Researcher: The target is a DUF4440 domain-containing protein from Bacteroidota, and the binder is a nanobody, numbered sequentially along its chain.

Target sequence: MKFLHLLLILSSLISACSDSNTTAESAIFAAMQKQETAWNAGDIHTFMETYWHHDSLLFVGGVGPVYGWQNTLDRYLKTYPDTVAMGKLKFNIIQVNRLSSNHYFVLGNWQLTRAIGNASGHFTLLFEKIDNKWLIVADHSS

Starting nanobody: QVQLQESGGGLVQAGGSLRLSCAASGSIFPIDYGGWYRQAPGKQREFVAISTSSLEYYAGSVKGRFTISRDNAKNTVYLQMNSLEPEDTAVYYCNVNIAGTQYWGQGTQVTVSA

Folding the sequences together gives this model.
Amino acid sequence: MKFLHLLLILSSLISACSDSNTTAESAIFAAMQKQETAWNAGDIHTFMETYWHHDSLLFVGGVGPVYGWQNTLDRYLKTYPDTVAMGKLKFNIIQVNRLSSNHYFVLGNWQLTRAIGNASGHFTLLFEKIDNKWLIVADHSS
Amino acid sequence: QVQLQESGGGLVQAGGSLRLSCAASGSIFPIDYGGWYRQAPGKQREFVAISTSSLEYYAGSVKGRFTISRDNAKNTVYLQMNSLEPEDTAVYYCNVNIAGTQYWGQGTQVTVSA
């Protein structure tokens, strides 16, 4: 029992040390690339996978705050009902700040190229590491 | 097994340039995204630059001086470092993702003398 308990503790420490060498910046940029790819394929449901699937998710857009993952999805579907409205998305990341081991702040620009007229704006994101995944927990987009 | 070959480090005077390379071997899959981190003596490892299929981003301290690039045919990530400063002295580590797995290089010393 003591030997097995010690092996489990050592295994957890080794695994945690190995996982701590996986960098948050790389994971956050991979998550944002997934969002661009999903949007440009017309797939808002996959785009939403980078958001925290929880009732406490905060999304703030032009008409004010929206709380919860489902309400955020519904707002995206209403605002972008088809691929003509969605256009082609490009992010430009302006600033990435480490706030803690589990929280990052991201400032960026979004651009939509659309036949019906281009659009652009800025976003700030709070990323949190939840169950070993980096997820958007707060998004303020203008 | 995937192996990373890092090269291009060394000693350079302030204002000089170096180009780091990180070549992946032992995989038939391409690098999905790759980047560079660095660790100065007595400091925590810090982010330098990353290139994905659609995004590039640089730490503020190197923006405008460093350029990340990739050669997909050679499965290689590069870091062109210009206008080097003594504060850029560190061990530089390549970090790549291949088929969902993260890999780290062994590190390349860069020393910038005043």
């Amino acid at each position: 029992m003591k030997f097995l308990h010690l092996l489990l503790i050592l295994s957890s420490l080794i695994s945690a040390c190995s996982d701590s060498n996986t960098t948050a910046e790389s994971a956050i940029f991979a998550a944002m690339q997934k969002q661009e790819t999903a949007w440009n394929a017309g797939d808002i449901h996959t785009f939403m996978e980078t958001y925290w699937h929880h009732d406490s998710l905060l999304f703030v857009g032009g008409v004010g705050p929206v709380y919860g993952w489902q309400n955020t999805l519904d707002r995206y579907l209403k605002t972008y009902p088809d691929t003509v409205a969605m256009g082609k998305l490009k992010f430009n990341i302006i600033q990435v700040n480490r706030l803690s081991s589990n929280h990052y702040f991201v400032l960026g620009n979004w651009q939509l190229t659309r036949a019906i007229g281009n659009a652009s704006g800025h976003f700030t994101l709070l990323f949190e590491k939840i169950d070993n995944k980096w997820l958007i927990v707060a998004d303020h987009s203008s | 097994q995937v192996q990373l070959q890092e090269s291009g480090g060394g000693l350079v005077q302030a204002g000089g340039s170096l180009r780091l390379s990180c070549a992946a071997s032992g995989s038939i899959f391409p690098i999905d995204y790759g980047g560079w981190y660095r660790q100065a003596p007595g400091k925590q490892r810090e982010f330098v630059a990353i290139s994905t299929s659609s995004l590039e981003y640089y730490a503020g301290s190197v923006k405008g001086r460093f350029t990340i690039s990739r050669d997909n045919a050679k499965n290689t990530v590069y870091l062109q470092m210009n206008s080097l400063e003594p504060e850029d002295t560190a061990v530089y580590y390549c970090n790549v993702n291949i088929a969902g797995t993260q890999y780290w290089g062994q590190g390349t010393q860069v020393t910038v003398s005043a």

Where is the site?

Modeller: It spans a target loop including Asn21 to Thr23, a helix face from Glu25 to Glu36, and strand residues between Lys90 and Val96. All structures and binding effects discussed here are computed, not measured.

Researcher: What does I28T/E56Y, in CDR1 and CDR2, do to the starting nanobody?

Modeller: The calculation strongly favors it, and both replacements are carried forward. The start has no reliable placement on the target, whereas this design has one. Binder Thr28 makes no lasting contact, and Tyr56 only grazes target Phe29. Such sparse contacts don't explain the gain, and neither replacement can be credited alone.

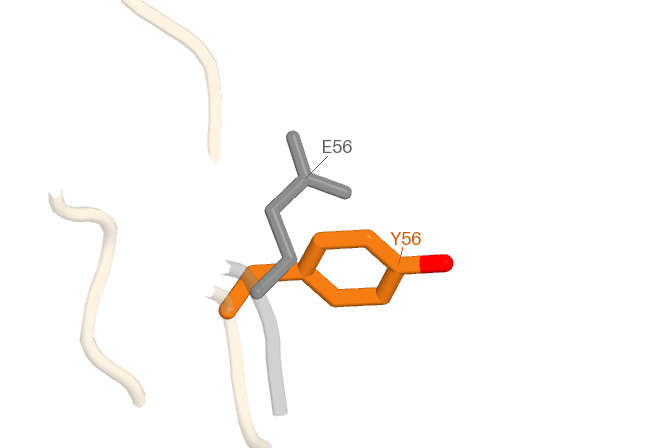
E56Y is shown with the old side chain gray and the new one orange; target residues, blue in close-ups, are too distant to appear here. Each close-up shows one of several predicted models, with close polar atoms joined by dashes; the discussion ignores those that don't recur across predictions.

Researcher: How about I50E/L55F, both in CDR2?

Modeller: That pair is strongly disfavored and is dropped. In the best design so far, binder Ile50 rests against target Ser26 and Phe29, and binder Leu55 against target Phe29, Met32 and Phe91. The variant cannot be placed with confidence. A charge beside a hydrophobic patch, or a larger ring within it, could be responsible.

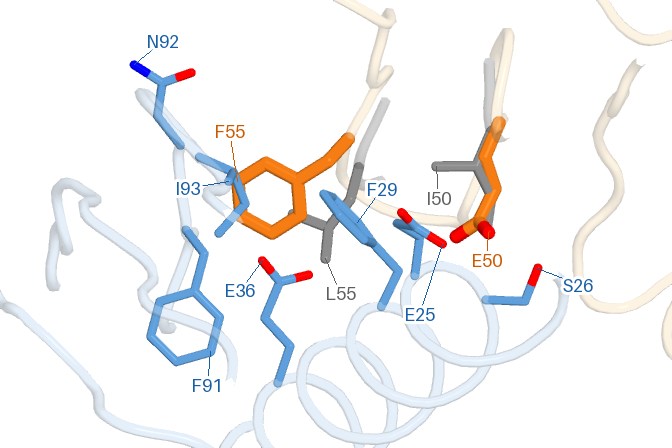
I50E/L55F is shown with target residues including Ser26, Phe29 and Phe91.

Researcher: And Y33F/S54Y, in CDR1 and CDR2?

Modeller: It is heavily disfavored, so neither is kept. Binder Tyr33 lies against target Ser26 and Ala30, while binder Ser54 hydrogen-bonds to target Gln33 and Glu36. With the replacements, no dependable binding mode emerges. Tyrosine may be too large for serine's polar niche, though the pair doesn't separate the effects.

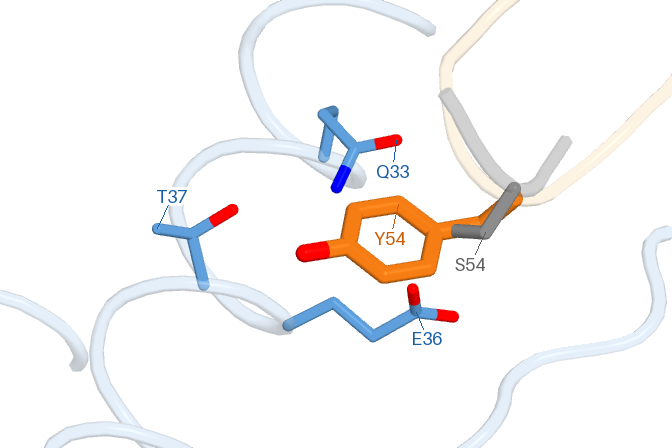
S54Y is shown with target Gln33, Glu36 and Thr37.

Researcher: What happens with S53D/Q102S, in CDR2 and CDR3?

Modeller: This is favored by a wide margin and becomes the best design so far. Binder Gln102 has no persistent contact, but Ser102 sits against target Asn21, hydrogen-bonds to it through the backbone, and also bonds to target Thr22. A short polar side chain plausibly lets CDR3 approach that loop.

Binder Asp53 keeps the backbone hydrogen bond to target Gln33 but loses serine's side-chain bond. Binder Leu55 gains contact with that glutamine, and framework Tyr37 switches its hydrogen bonds from target Thr22 and Ser26 to Thr23 and Glu25.

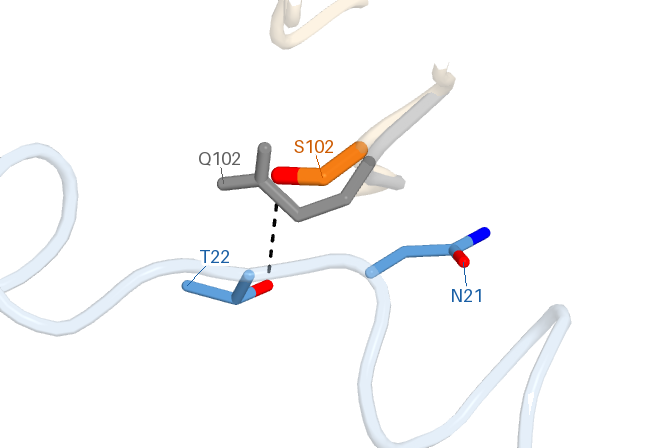
Q102S is shown with target Asn21 and Thr22.

Researcher: What about F29S, at the binder's own Phe29 in CDR1?

Modeller: The calculation is essentially indifferent, and phenylalanine stays. Neither side chain touches the target consistently, which probably explains why such a different residue matters so little.

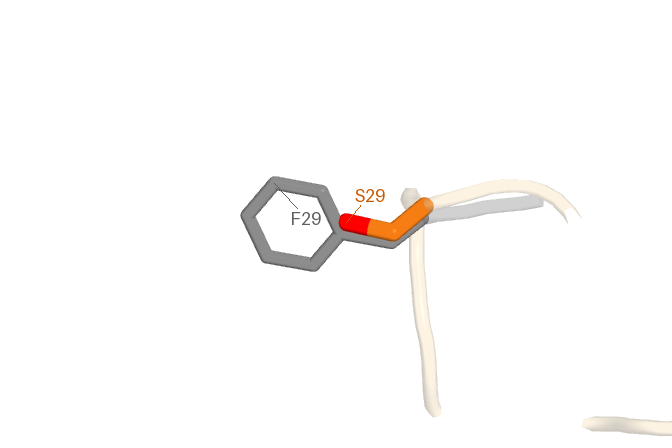
F29S is shown, with no target residue near enough to draw.

Researcher: How does D53A/N95E, in CDR2 and CDR3, fare?

Modeller: It is disfavored and set aside. Binder Ala53 retains the backbone bond to target Gln33 and also rests against it. Binder Asn95 hydrogen-bonds to the backbone of target Asn21, whereas Glu95 bonds to target Thr23 and Ser26. Binder Tyr37 also trades target Glu25 for Ser26. The new bonds may not make up for the old, but losing Asp53 could contribute too.

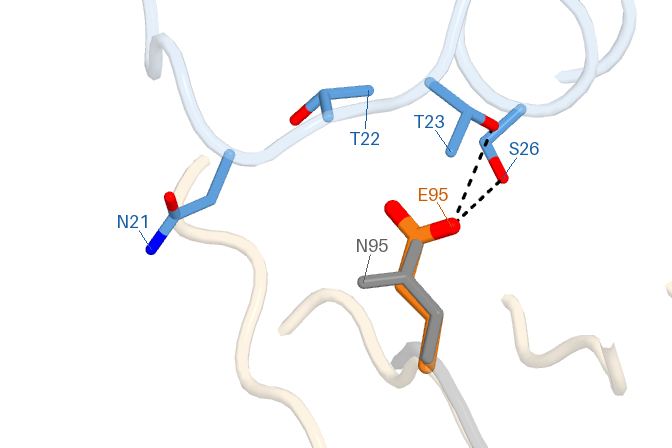
N95E is shown with target Asn21, Thr22, Thr23 and Ser26.

Researcher: What does Y57R do in CDR2?

Modeller: The calculation strongly disfavors it, so tyrosine remains. Binder Tyr57 lies across target Phe29, Ile93, Gln95 and Val96, and hydrogen-bonds to the Val96 backbone. Arginine leaves the complex without a reliable arrangement. It can donate hydrogen bonds, but presumably cannot replace an aromatic ring bridging helix and strand on this largely hydrophobic surface.

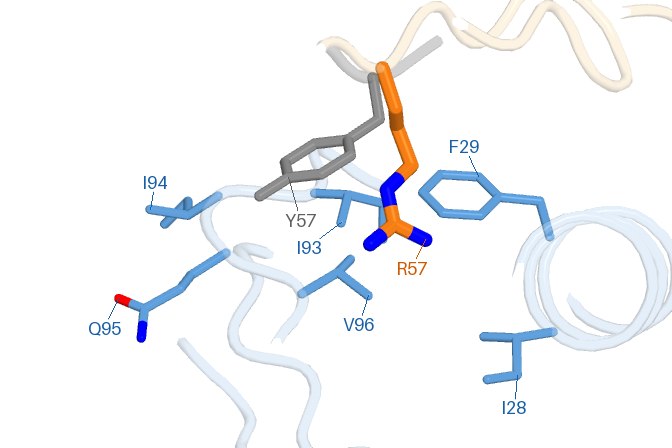
Y57R is shown with target residues including Phe29, Ile93, Gln95 and Val96.

Researcher: And S54I, in the same loop?

Modeller: Isoleucine is sharply disfavored and is not adopted. Binder Ser54 bonds through its backbone to target Gln33 and Lys90, and through its hydroxyl to target Gln33 and Glu36. The variant has no trustworthy placement, likely because a branched hydrocarbon removes the hydroxyl and crowds these polar partners.

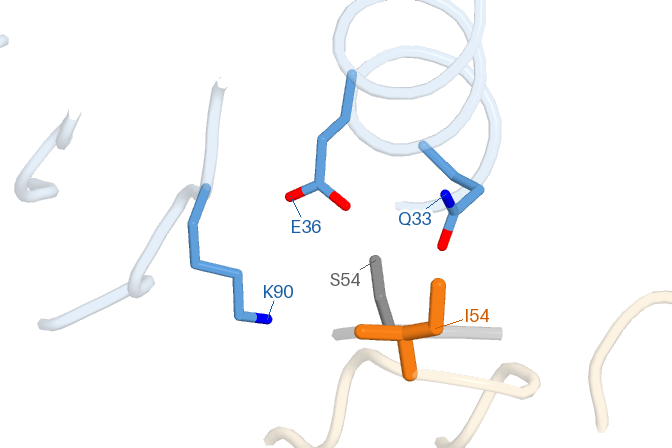
S54I is shown with target Gln33, Glu36 and Lys90.

Researcher: What is predicted for nearby T52Q?

Modeller: It is disfavored by a large margin, and threonine stays. Binder Thr52 touches target Phe29 and Gln33 and hydrogen-bonds to the latter. With glutamine, the nanobody's position becomes uncertain. Both residues are polar, so threonine's compact pairing of methyl and hydroxyl may be what suits this spot.

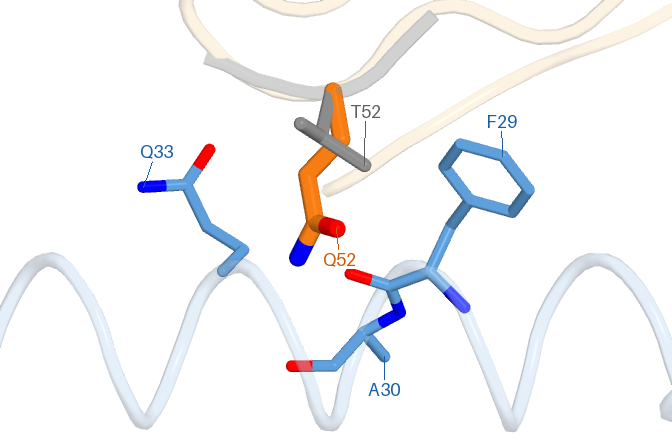
T52Q is shown with target Phe29, Ala30 and Gln33.

Researcher: How about N95A in CDR3?

Modeller: The calculation heavily disfavors it, so Asn95 is retained. Alanine loses the hydrogen bond to the backbone of target Asn21, makes no stable contact instead, and the binder shifts. Glutamate also loses that bond, suggesting that asparagine's amide helps locate the nanobody on the target loop.

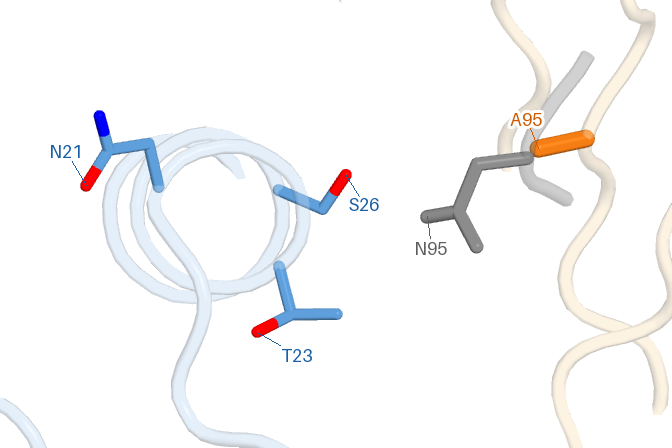
N95A is shown with target Asn21, Thr23 and Ser26.

Researcher: What comes of D53S/S102N?

Modeller: This design is strongly disfavored and is discarded. Binder Ser53 bonds to target Gln33 through its side chain in place of the backbone. Binder Asn102 loses serine's hold on target Asn21 and Thr22, and binder Asn95 and Trp104 also let go of Asn21. Although binder Tyr37 gains a bond to target Ser26, the loosened loop contact is a plausible cause.

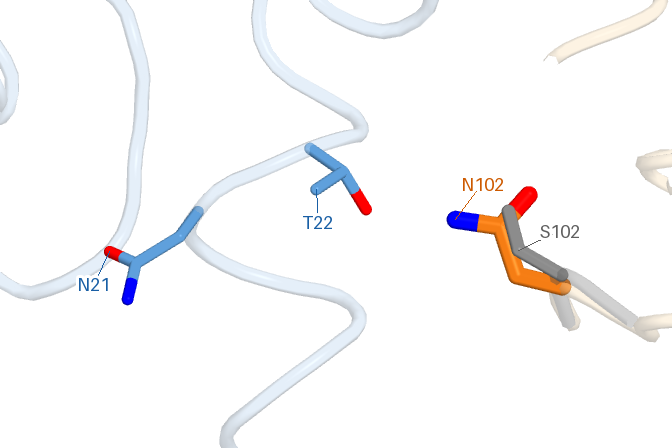
S102N is shown with target Asn21 and Thr22.

Researcher: And S102Q alone, restoring the starting residue?

Modeller: The reversal is strongly disfavored, so serine stays. Binder Gln102 gives up target Asn21 and Thr22 and merely brushes Ser26. The nanobody moves, with its Tyr37 and Asn95 bonding to target Ser26 instead of Thr23 and Asn21. Because binder Asp53 is unchanged, this isolates the value of Ser102. Both larger amides lose the loop, consistent with a need for small size.

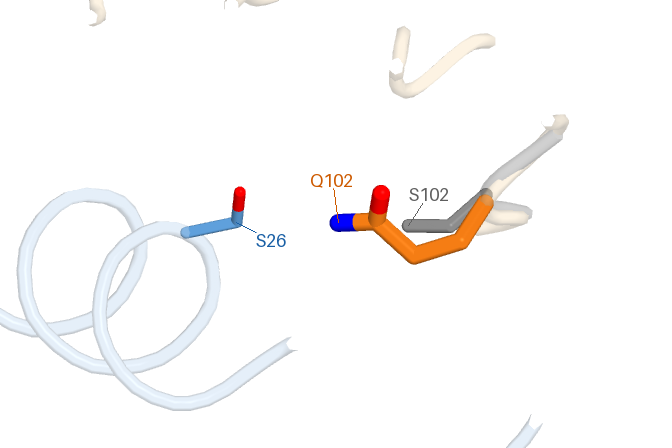
S102Q is shown with target Ser26.

Researcher: What does Y33V do in CDR1?

Modeller: Valine is favored by the calculation and joins the best design so far. Like tyrosine, it sits against target Ser26 and Ala30, and binder Ile50 now also reaches target Glu25. A compact nonpolar side chain may fit more easily against these small helix residues. The earlier phenylalanine came with S54Y, so it says little about this position.

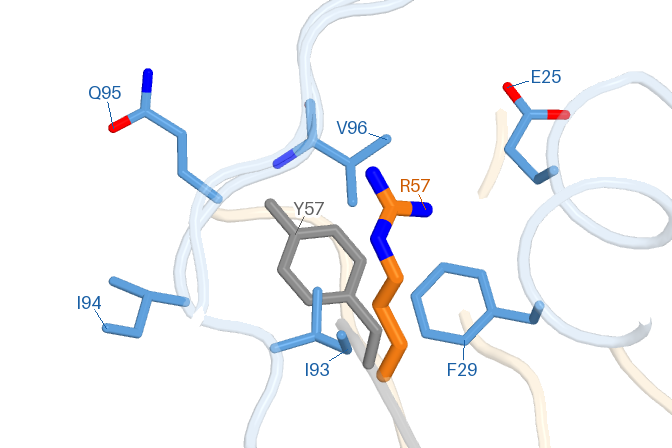
Y57R is shown with target residues including Glu25, Phe29, Ile93 and Val96.

Researcher: That skips a design made just before Y33V, while the binder still has Tyr33. How does S54L/Y57R compare with the best design at that point?

Modeller: It is heavily disfavored, and neither replacement is kept. It removes both the binder Ser54 hydroxyl that bonds to target Gln33 and Glu36 and the Tyr57 ring that covers the target strand, and no convincing complex is predicted. Y57R is already damaging alone, so leucine's share is unknown. Y33V is therefore made with binder Ser54 and Tyr57 in place.

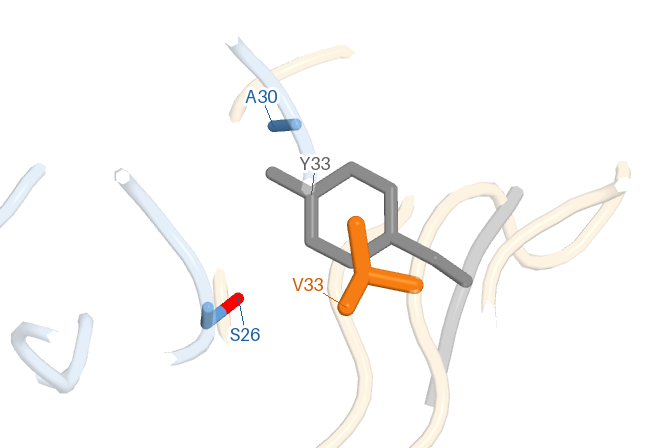
Y33V is shown with target Ser26 and Ala30.

Researcher: With Val33 in the binder, how does L55W in CDR2 fare?

Modeller: The calculation strongly disfavors it, and leucine remains. Tryptophan keeps leucine's contacts with target Phe29, Met32, Gln33 and Phe91 and adds Ile93, while binder Val33 gains target Phe29. However, binder Asp53 and Ser54 lose their hydrogen bonds to target Gln33. The bulky ring seems to gain packing at the expense of the neighboring polar network.

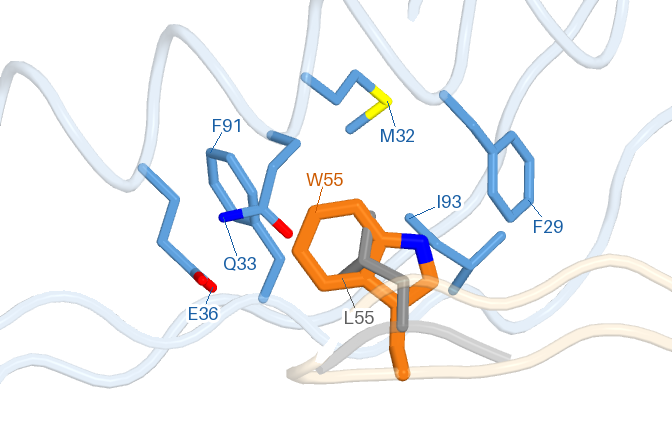
L55W is shown with target Phe29, Met32, Gln33, Glu36, Phe91 and Ile93.

Researcher: Which design is best overall?

Modeller: It is I28T/Y33V/S53D/E56Y/Q102S, strongly favored over the start and with a confidently predicted interface.

Final sequence: QVQLQESGGGLVQAGGSLRLSCAASGSTFPIDVGGWYRQAPGKQREFVAISTDSLYYYAGSVKGRFTISRDNAKNTVYLQMNSLEPEDTAVYYCNVNIAGTSYWGQGTQVTVSA

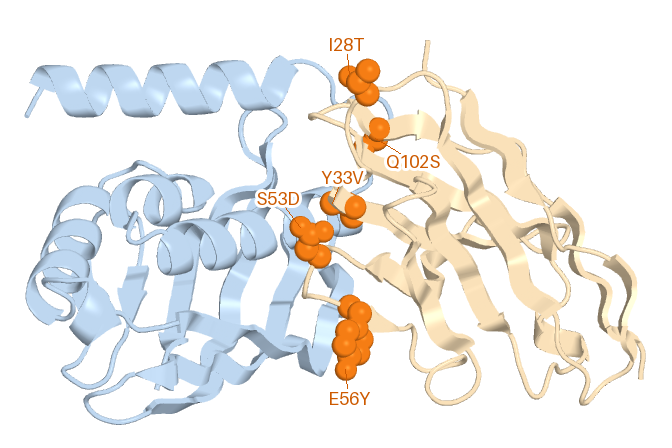
The final complex is shown with the target pale blue, the binder pale orange and side chains that differ from the start as orange spheres.

Researcher: What does this target want from a binder?

Modeller: The predictions favor hydrophobic cover around target Phe29 from binder Ile50, a medium-sized Leu55, and an aromatic Tyr57 that extends to the strand. Beside these, they favor small hydroxyl residues, binder Thr52 and Ser54, bonding to target Gln33, with Ser54 also reaching Glu36. Compact binder Val33 suits the helix, where framework Phe47 meets target Glu25.

At the target's Asn21 to Thr23 loop, they favor a small Ser102 and the Asn95 amide on the binder, supported by framework Tyr37 and Trp104. They weigh against charges at the hydrophobic patch, larger side chains at binder positions 52, 54, 55 and 102, and added contacts that cost the hydrogen bonds to target Asn21 or Gln33.